# Design review of an antibody Fv against a DUF1971 domain-containing protein

The starting design is an antibody Fv that sits with both chains against its target, a DUF1971 domain-containing protein from Alphaproteobacteria.

Target sequence: MLNTFPNNLVRYSETSVFNEDTVPEGLQRNHKTKPGVWAKAVVTRGSIDYILEDTPEDVLRVDAGNFALIEPEVPHHVRVTGEVTFQLEFYRAQNT

Starting design: VH: EVKLEESGGGLVQPGGSMKLSCVASGFDSDYYNINWVRQSPEKGLEWVAEIDYEDGNDVTYYAESVKGRFTISSDKSKRSVYLQMNNLRAEDTGIYFCSLRLDTGWYWGQGTLVTVSS VL: QAVVTQESALTTSPGETVTLTCRSSTGAIDIDDTPNWVQEKPDHLFTGLIGGTSNRIPGVPARFSGSLIGDKAALTITGAQTDDEAIYFCALIEPDTIVFGGGTKLTVL

Predicted starting complex, target first:
């Protein structure tokens, strides 16, 4: 699991804010971002479980005030077990 | 209230230069994007350049069609973003909009017309 | 080189539901493309309507909604009004660029 976010990444976009009723079904199953798309799953209320598909036993619980780091093209899913507020932020490399 | 105001457009010959200005006010955020987008009858809406701000750092990005010819910059003391356009071509003709993307919306100015013609 | 395609024109009537679509040449549109919808009224008055696929911008009427339908992004107007007559652009926010569709001219008769 990635535990550091590269320093050369810059935010460029984001999803809508999700709650326990609006989390996309696709995010709750085997999901991955496109090439070059880094993300943070940022929790502001409640919690999510962030799970990598190739190590599903290693559940990362992300509480309010924290985030999960998402690498490009890495299969993962989010599990929601209660009330939550979170959003994905999308980042790109500074390659100018 | 978010307000964007472009200026600096006009008529210029191919190979010439022009500098556009955008005054952007009415927001206070740790993260925002300011974009130049142009509109022409032939290509519709086309993204040109962007300056991204996060936590005190500015980063710039350019469309391939303008890279090396256009430079985006800012002067935060004047709440201004600039687009320096060099070696202009007929294909650069269009209405140029300054736009601002925030968590609360995507805000656009009124546009400034750039005409590149002999 | 992604190309974003929209219907060139659609006609509806007051009170009807109409759906505008947005398709990418490179594949299915998903949440990491962060499709946005922007309205253009005369003269070049642009207003953001939807961000992040489905986030209605504050102040935008509730009749506007955004979604993903199959491989496409969609803007649905539930109960169209005469002042919804405008051009609607889809924009995909990609790492290297923002890709706009050609716009859909919506006529309300």
């Amino acid at each position: 699991m990635l535990n550091t976010f590269p320093n050369n990444l810059v935010r460029y976009s984001e999803t809508s804010v999700f709650n326990e009723d609006t989390v996309p079904e696709g995010l709750q199953r085997n999901h991955k971002t496109k090439p070059g798309v880094w993300a943070k799953a940022v929790v502001t209320r409640g919690s999510i479980d962030y799970i990598l598909e190739d190590t599903p036993e290693d559940v990362l619980r992300v509480d309010a005030g924290n985030f999960a780091l998402i690498e490009p093209e890495v299969p993962h899913h989010v599990r929601v077990t209660g009330e939550v507020t979170f959003q994905l932020e999308f980042y790109r490399a500074q390659n100018t | 209230e978010v307000k964007l105001e472009e200026s600096g457009g006009g008529l210029v010959q191919p190979g010439g230069s022009m500098k556009l200005s955008c005054v952007a006010s009415g927001f206070d955020s740790d993260y925002y994007n300011i974009n130049w987008v142009r509109q022409s009858p032939e290509k519709g809406l086309e993204w040109v350049a962007e300056i991204d701000y996060e936590d005190g750092n500015d980063v710039t990005y350019y469309a391939e069609s303008v890279k090396g010819r256009f430079t985006i910059s800012s002067d935060k003391s004047k709440r201004s973003v600039y687009l320096q356009m060099n070696n202009l071509r007929a294909e650069d003709t269009g209405i140029y909009f300054c736009s601002l993307r925030l968590d609360t919306g995507w805000y656009w100015g009124q546009g400034t017309l750039v005409t590149v013609s002999s | 080189q992604a190309v974003v395609t929209q219907e060139s024109a659609l006609t509806t009537s007051p009170g009807e539901t109409v759906t505008l679509t947005c398709r990418s040449s490179t594949g299915a549109i998903d949440i990491d493309d962060t499709p946005n919808w922007v309205q253009e009224k005369p003269d070049h008055l642009f207003t953001g309507l939807i961000g992040g696929t489905s986030n209605r911008i504050p102040g935008v009427p509730a009749r506007f909604s955004g979604s993903l339908i199959g491989d496409k992004a969609a803007l649905t107007i539930t109960g169209a009004q005469t002042d919804d007559e405008a051009i609607y652009f889809c924009a995909l926010i990609e790492p290297d660029t923002i890709v706009f569709g050609g716009g859909t001219k919506l006529t309300v008769l």

Every structure and every verdict on binding here comes from prediction, with nothing measured. Numbering is sequential along each chain and follows no antibody scheme. Binder residues are marked heavy-chain or light-chain, and unmarked residues belong to the target.

The Fv lies along the target from Val10 to Ser16. Heavy-chain Tyr31 rests on Arg11, heavy-chain Arg101 hydrogen-bonds to the Tyr12 backbone, light-chain Ile93 and Pro95 lie against Tyr12, and light-chain Thr34 hydrogen-bonds to Ser13. Salt bridges join heavy-chain Glu50 and Asp52 to target Arg92, heavy-chain Asp103 to Arg11, and light-chain Asp32 and Asp33 to target Lys34.

1. Changing heavy-chain Tyr31 to Arg and light-chain Asn55 to Ser appears beneficial to predicted binding. The arginine lies against Arg11 as the tyrosine does and adds a hydrogen bond to its backbone. The serine keeps the contact with Ser16, and its smaller size may let the loop settle closer, since light-chain Gly52 gains a backbone-to-backbone hydrogen bond with Ser16. Neither edit can be credited alone, and this mutant becomes the current lead.

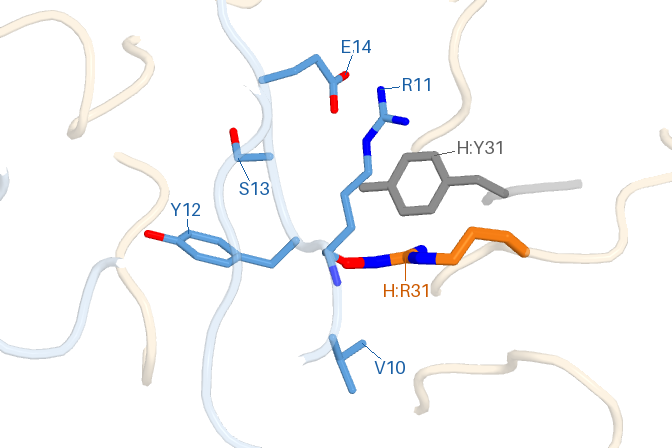
Heavy-chain Tyr31 to Arg beside target Val10 through Glu14, with the old side chain gray, the new one orange and target residues blue. In every panel, a dashed line is a polar contact in that particular model; some don't hold up in repeat predictions, and the text doesn't count them.

2. Heavy-chain Asp52 to Asn is predicted to leave the Fv about as good a binder as the current lead. The neutral amide gives up the salt bridge to Arg92, instead touching Val10 and hydrogen-bonding to the Arg11 backbone, while heavy-chain Arg31 loses its own bond to that backbone. Gains and losses plausibly cancel, and the edit is not kept.

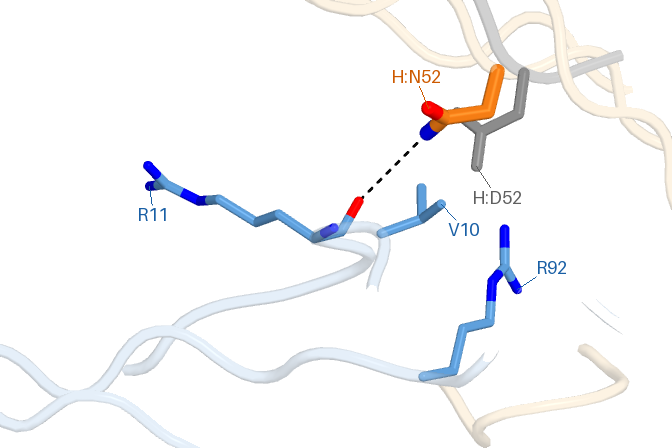
Heavy-chain Asp52 to Asn, with target Val10, Arg11 and Arg92.

3. With heavy-chain Asp55 changed to Asn, computed affinity holds. Neither side chain makes a lasting contact with the target, which probably explains why the charge can go at no cost. The current lead is unchanged.

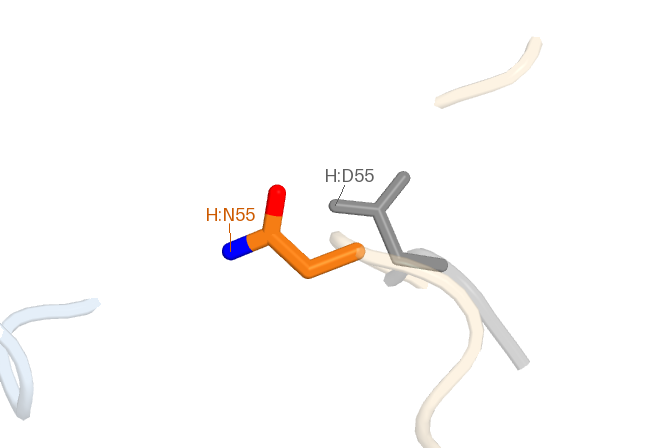
Heavy-chain Asp55 to Asn, with no target residue near enough to draw.

4. Consider light-chain Asp33 to Leu with light-chain Thr34 to Tyr. Relative to the current lead, predicted affinity is sharply lowered. In the lead, the aspartate pairs with Lys34, while the threonine hydrogen-bonds to Ser13 and fits against Ser13, Glu14 and Phe90. The mutant cannot be placed reliably on the target, so its contacts are unknown. Leucine cannot form the salt bridge and tyrosine may be too large for the threonine's space, but the two effects are not separated. Both edits are dropped.

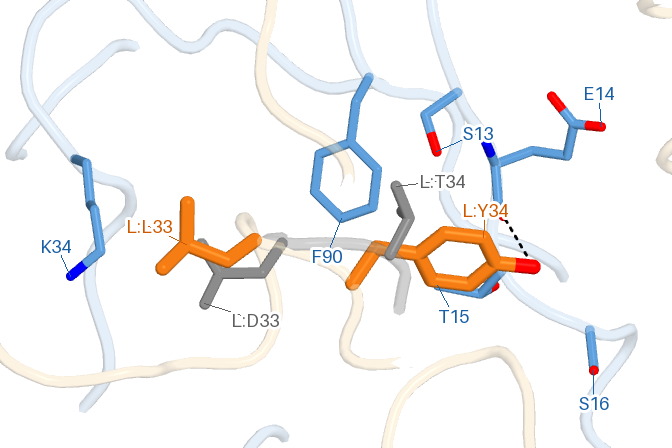
Light-chain Asp33 to Leu and Thr34 to Tyr, with target Ser13 through Ser16, Lys34 and Phe90.

5. Heavy-chain Val59 to Ile with light-chain Asp33 to Gln appears detrimental to modelled binding. The isoleucine keeps the contact with Gln94 and also reaches Val10, and light-chain Ile31 and Thr34 gain some packing. The glutamine, however, only grazes Lys34 where the aspartate forms a salt bridge, and neighbouring light-chain Asp32 loses both its salt bridge and its hydrogen bond to that lysine. A loosened hold on Lys34 is the likelier cause, though neither edit is tested alone. The current lead stands.

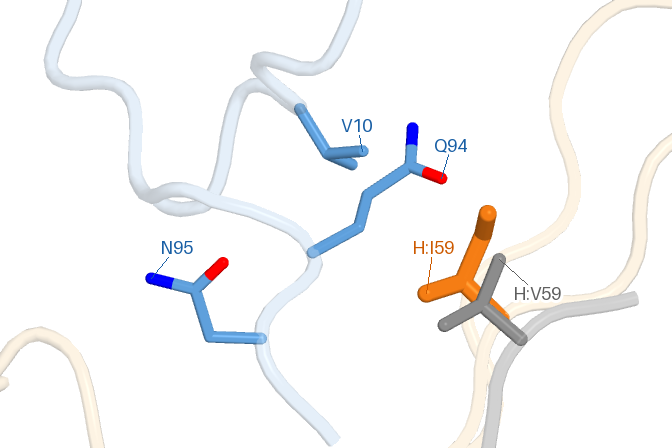
Heavy-chain Val59 to Ile, with target Val10, Gln94 and Asn95.

6. Heavy-chain Glu54 to Tyr leaves a binder expected to be about equally good. The glutamate only brushes Val10, and the ring finds no stable partner. Light-chain Thr34 slips off Glu14 and light-chain Ile93 off Ser13 without evident penalty. The edit is not carried forward.

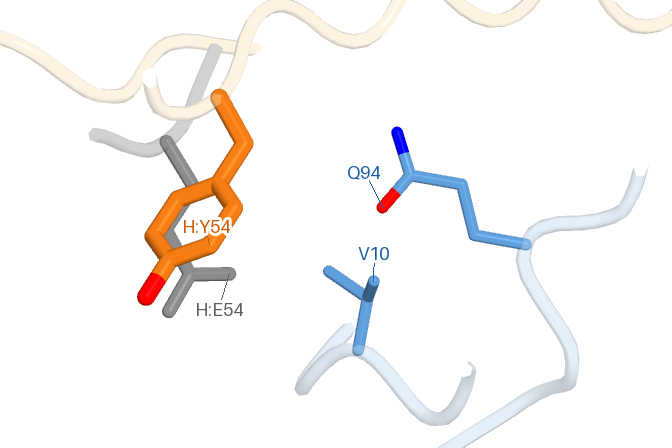
Heavy-chain Glu54 to Tyr, with target Val10 and Gln94.

7. As a result of changing light-chain Ile93 to Ser, predicted affinity decreases greatly. Isoleucine covers Tyr12 and Ser13, whereas serine reaches only Tyr12. Light-chain Pro95 also comes off Tyr12 and light-chain Ile31 off Thr15, and a new hydrogen bond from the light-chain Ser55 backbone to Ser16 does not compensate. This single edit suggests that nonpolar bulk against the Tyr12 ring supports the surrounding packing. The current lead keeps its isoleucine.

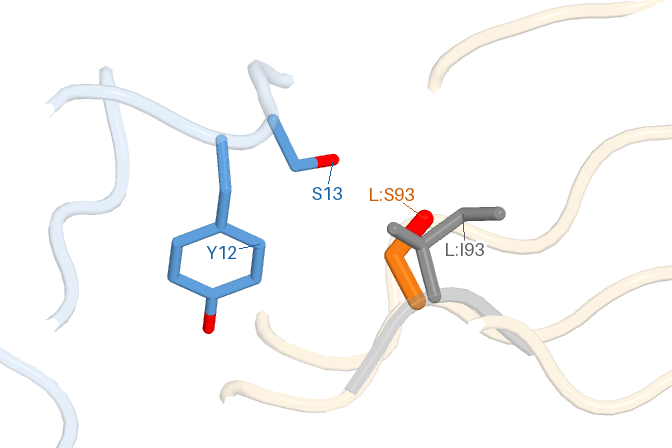
Light-chain Ile93 to Ser, with target Tyr12 and Ser13.

8. Consider light-chain Ile31 to Leu with light-chain Asp32 to Gly. Computed affinity falls far below that of the current lead. The leucine keeps Thr15 but trades Leu27 and His31 for Phe90. The glycine makes a backbone hydrogen bond to Tyr12, but the aspartate's salt bridge and hydrogen bond to Lys34 are gone, along with its packing on Lys34 and Phe90. Other residues pick up contacts with Lys34 and Arg92, while light-chain Ile93 leaves Tyr12 and light-chain Pro95 leaves Val37. The loop seems to rearrange without its acidic anchor, although the leucine may contribute. Neither edit is kept.

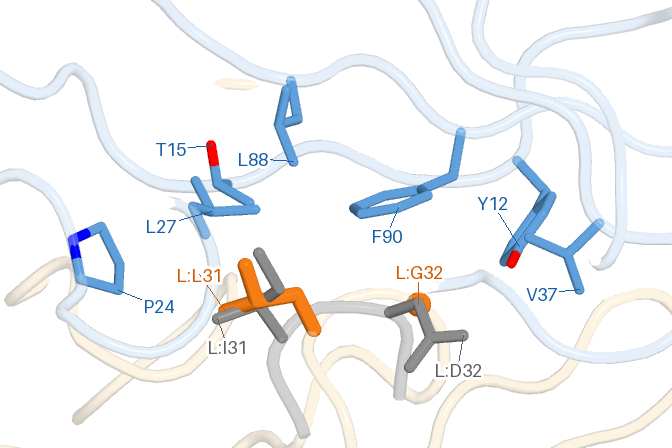
Light-chain Ile31 to Leu and Asp32 to Gly, with target residues including Tyr12, Thr15, Leu27 and Phe90.

9. Heavy-chain Arg101 to Val with light-chain Ile93 to Trp appears highly detrimental to predicted binding. Valine loses the arginine's hydrogen bond to the Tyr12 backbone and finds nothing in its place. Tryptophan, despite its size, scarcely meets Tyr12 and loses Ser13, perhaps because a broad, rigid ring cannot sit where a branched chain does. Both edits remove contacts with Tyr12, so either could account for the drop, and both are discarded.

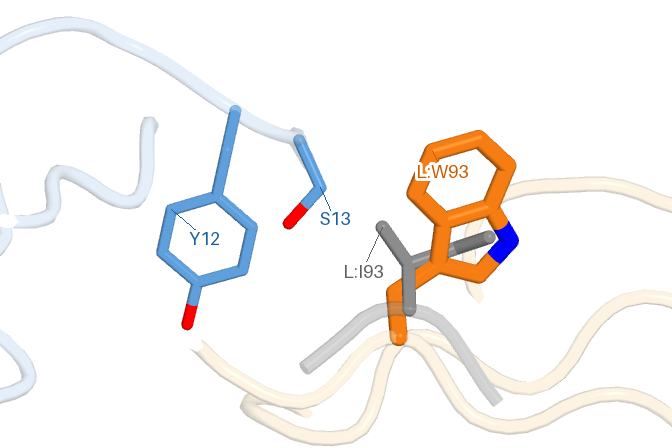
Light-chain Ile93 to Trp, with target Tyr12 and Ser13.

10. Heavy-chain Asp103 to Gly with light-chain Thr97 to Gly is predicted to leave the Fv a stronger binder. In the current lead the aspartate no longer bridges to Arg11 and sits close to Glu14, so glycine plausibly relieves a repulsion between like charges. The threonine has no lasting target contact, and its replacement just skims Arg92. Heavy-chain Arg31 exchanges its bond to the Arg11 backbone for a salt bridge with Glu89, and Lys34 gains a hydrogen bond from the light-chain Ala28 backbone and packing from light-chain Asp33. The credit belongs to the pair, and this mutant becomes the current lead.

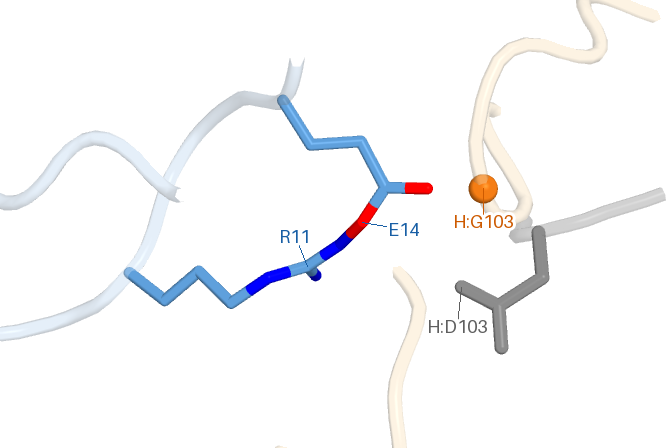
Heavy-chain Asp103 to Gly, with target Arg11 and Glu14.

11. When light-chain Ser55 changes to Lys, modelled affinity holds. The serine rests against Ser16, the lysine hardly reaches it, and light-chain Ser54 loses its hydrogen bond there. These contacts at the edge of the site seem to contribute little. The current lead stays as it is.

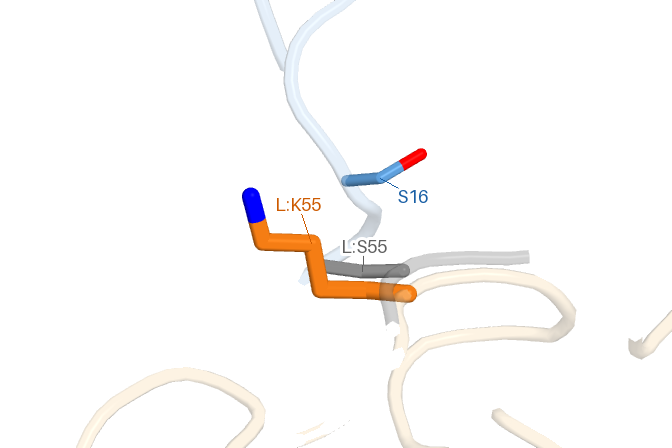
Light-chain Ser55 to Lys, with target Ser16.

12. Consider heavy-chain Arg31 to Tyr, which restores the starting residue. Relative to the current lead, predicted affinity is raised. The arginine bridges to Glu89 and hydrogen-bonds to Tyr91, but it also holds a positive charge against Arg11. Tyrosine lies on Arg11 without that repulsion and hydrogen-bonds to Glu14 and the Ser13 backbone, while heavy-chain Glu54 gains packing and a salt bridge with Arg11. Better charge matching around Arg11 is a likely reason for the gain. The result hints that light-chain Ser55 is the useful part of mutant 1, though the intervening edits prevent a firm conclusion. This mutant becomes the current lead.

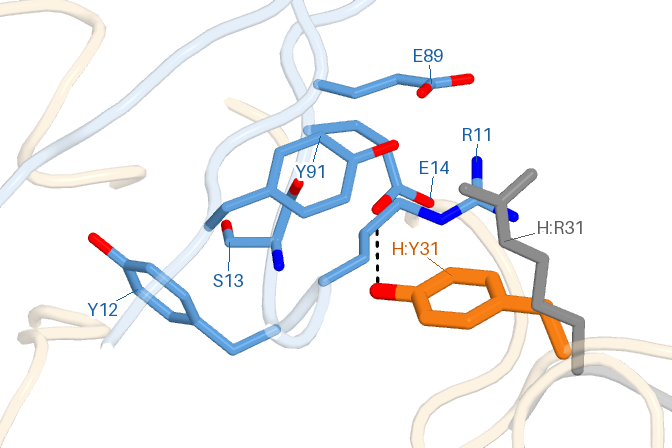
Heavy-chain Arg31 to Tyr, with target Arg11 through Glu14, Glu89 and Tyr91.

13. Light-chain Gly52 to Ile appears detrimental to computed binding. The glycine only skirts Glu14, Thr15 and Ser16, while isoleucine presses on the first two. Light-chain Ile31 shifts from Thr15 to Pro24 and Leu27, light-chain Thr34 gains Phe90, and heavy-chain Tyr31 loses its bond to Glu14. The contacts alone do not explain the decline, but a branched side chain may crowd this polar stretch or strain the loop. The glycine stays.

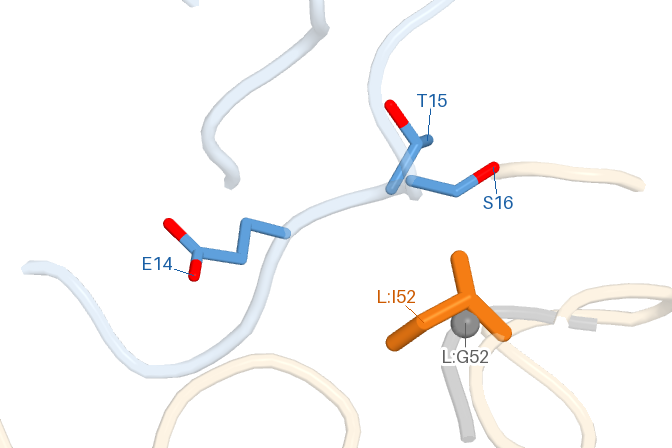
Light-chain Gly52 to Ile, with target Glu14, Thr15 and Ser16.

14. Heavy-chain Arg101 to Pro with light-chain Asp32 to Asn is predicted to leave the Fv a much weaker binder. Proline loses the hydrogen bond to the Tyr12 backbone and may distort its loop. Asparagine still touches Lys34, but it loses the salt bridge and the packing on Thr33 and Phe90, and its hydrogen bond moves from the backbone of Lys34 to that of target Lys32. Heavy-chain Tyr31 and light-chain Ala28 also lose their hydrogen bonds, and a few gains elsewhere do not make up for it. The loss cannot be assigned to one edit, and neither is kept.

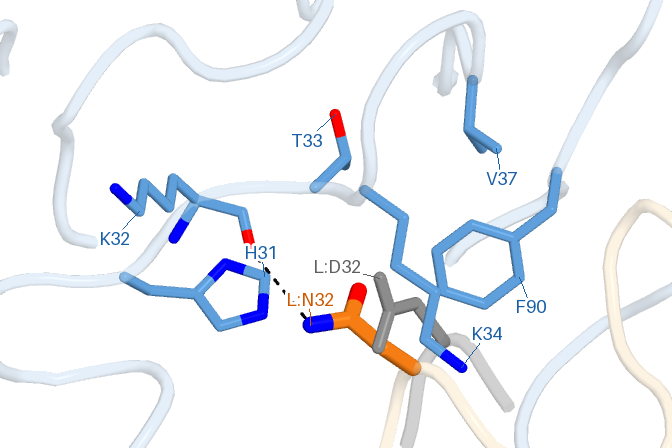
Light-chain Asp32 to Asn, with target His31 through Lys34, Val37 and Phe90.

15. With heavy-chain Asp52 changed to Asn, this time on the newer lead, expected affinity holds. As in mutant 2, the Arg92 salt bridge gives way to contact with Val10 and a hydrogen bond to the Arg11 backbone. Heavy-chain Glu50 still pairs with Arg92, which may make a second acid dispensable. The current lead is unchanged.

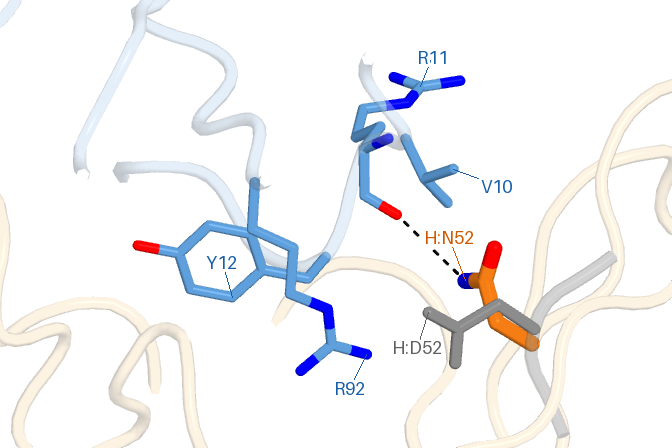
Heavy-chain Asp52 to Asn, with target Val10, Arg11, Tyr12 and Arg92.

16. Consider heavy-chain Asn33 to Gly with heavy-chain Asp52 to Glu. Relative to the current lead, predicted affinity is neither clearly raised nor lowered. Glycine gives up only glancing contacts with Arg11 and Tyr12, while the longer acid keeps the Arg92 salt bridge and reaches Tyr12. Heavy-chain Tyr61 gains a hydrogen bond to Arg92 as heavy-chain Tyr31 loses one to Glu14. The exchange seems even, and the edits are not adopted.

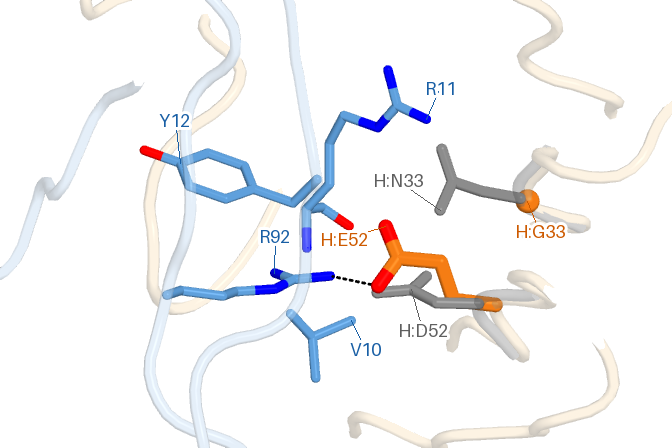
Heavy-chain Asn33 to Gly and Asp52 to Glu, with target Val10, Arg11, Tyr12 and Arg92.

The best design is mutant 12, which has a confidently modelled interface and is predicted to bind far better than the start. Its net edits are light-chain Asn55 to Ser, heavy-chain Asp103 to Gly and light-chain Thr97 to Gly.

Final design: VH: EVKLEESGGGLVQPGGSMKLSCVASGFDSDYYNINWVRQSPEKGLEWVAEIDYEDGNDVTYYAESVKGRFTISSDKSKRSVYLQMNNLRAEDTGIYFCSLRLGTGWYWGQGTLVTVSS VL: QAVVTQESALTTSPGETVTLTCRSSTGAIDIDDTPNWVQEKPDHLFTGLIGGTSSRIPGVPARFSGSLIGDKAALTITGAQTDDEAIYFCALIEPDGIVFGGGTKLTVL

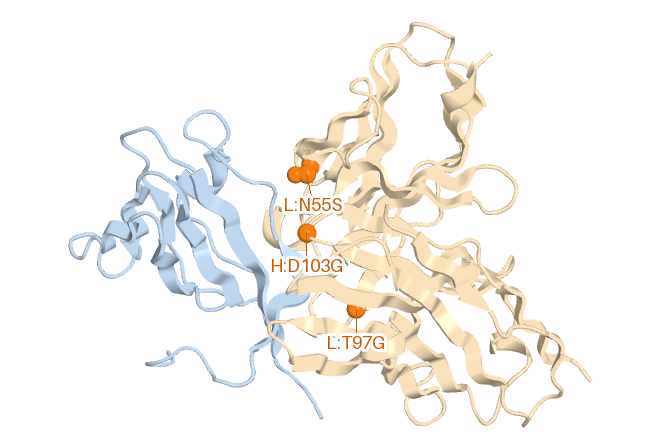
The whole final complex, with the target pale blue, the binder pale orange and the side chains that differ from the start as orange spheres.

The predictions favor a binder that holds this target at Tyr12 and Lys34. At Tyr12 they favor a branched nonpolar side chain, light-chain Ile93, with heavy-chain Arg101 donating a hydrogen bond to the target backbone. At Lys34 they favor two acids, light-chain Asp32 and Asp33, followed by small, polar light-chain Thr34 against Ser13. Of these positions only the isoleucine is tested alone, so the case for the others rests on paired edits.

Around Arg11 and Glu14, the predictions favor a neutral aromatic that can hydrogen-bond, heavy-chain Tyr31, and glycines at heavy-chain position 103 and light-chain position 52. Arg92 is met by acids, although heavy-chain position 52 also accepts an amide, and the edits tried at heavy-chain positions 54 and 55 and light-chain position 55 make little predicted difference. The models argue against placing like charges beside Arg11 or Glu14, neutralizing the acids at Lys34, shrinking light-chain Ile93 to a small polar residue, and adding light-chain bulk along Tyr12 through Thr15.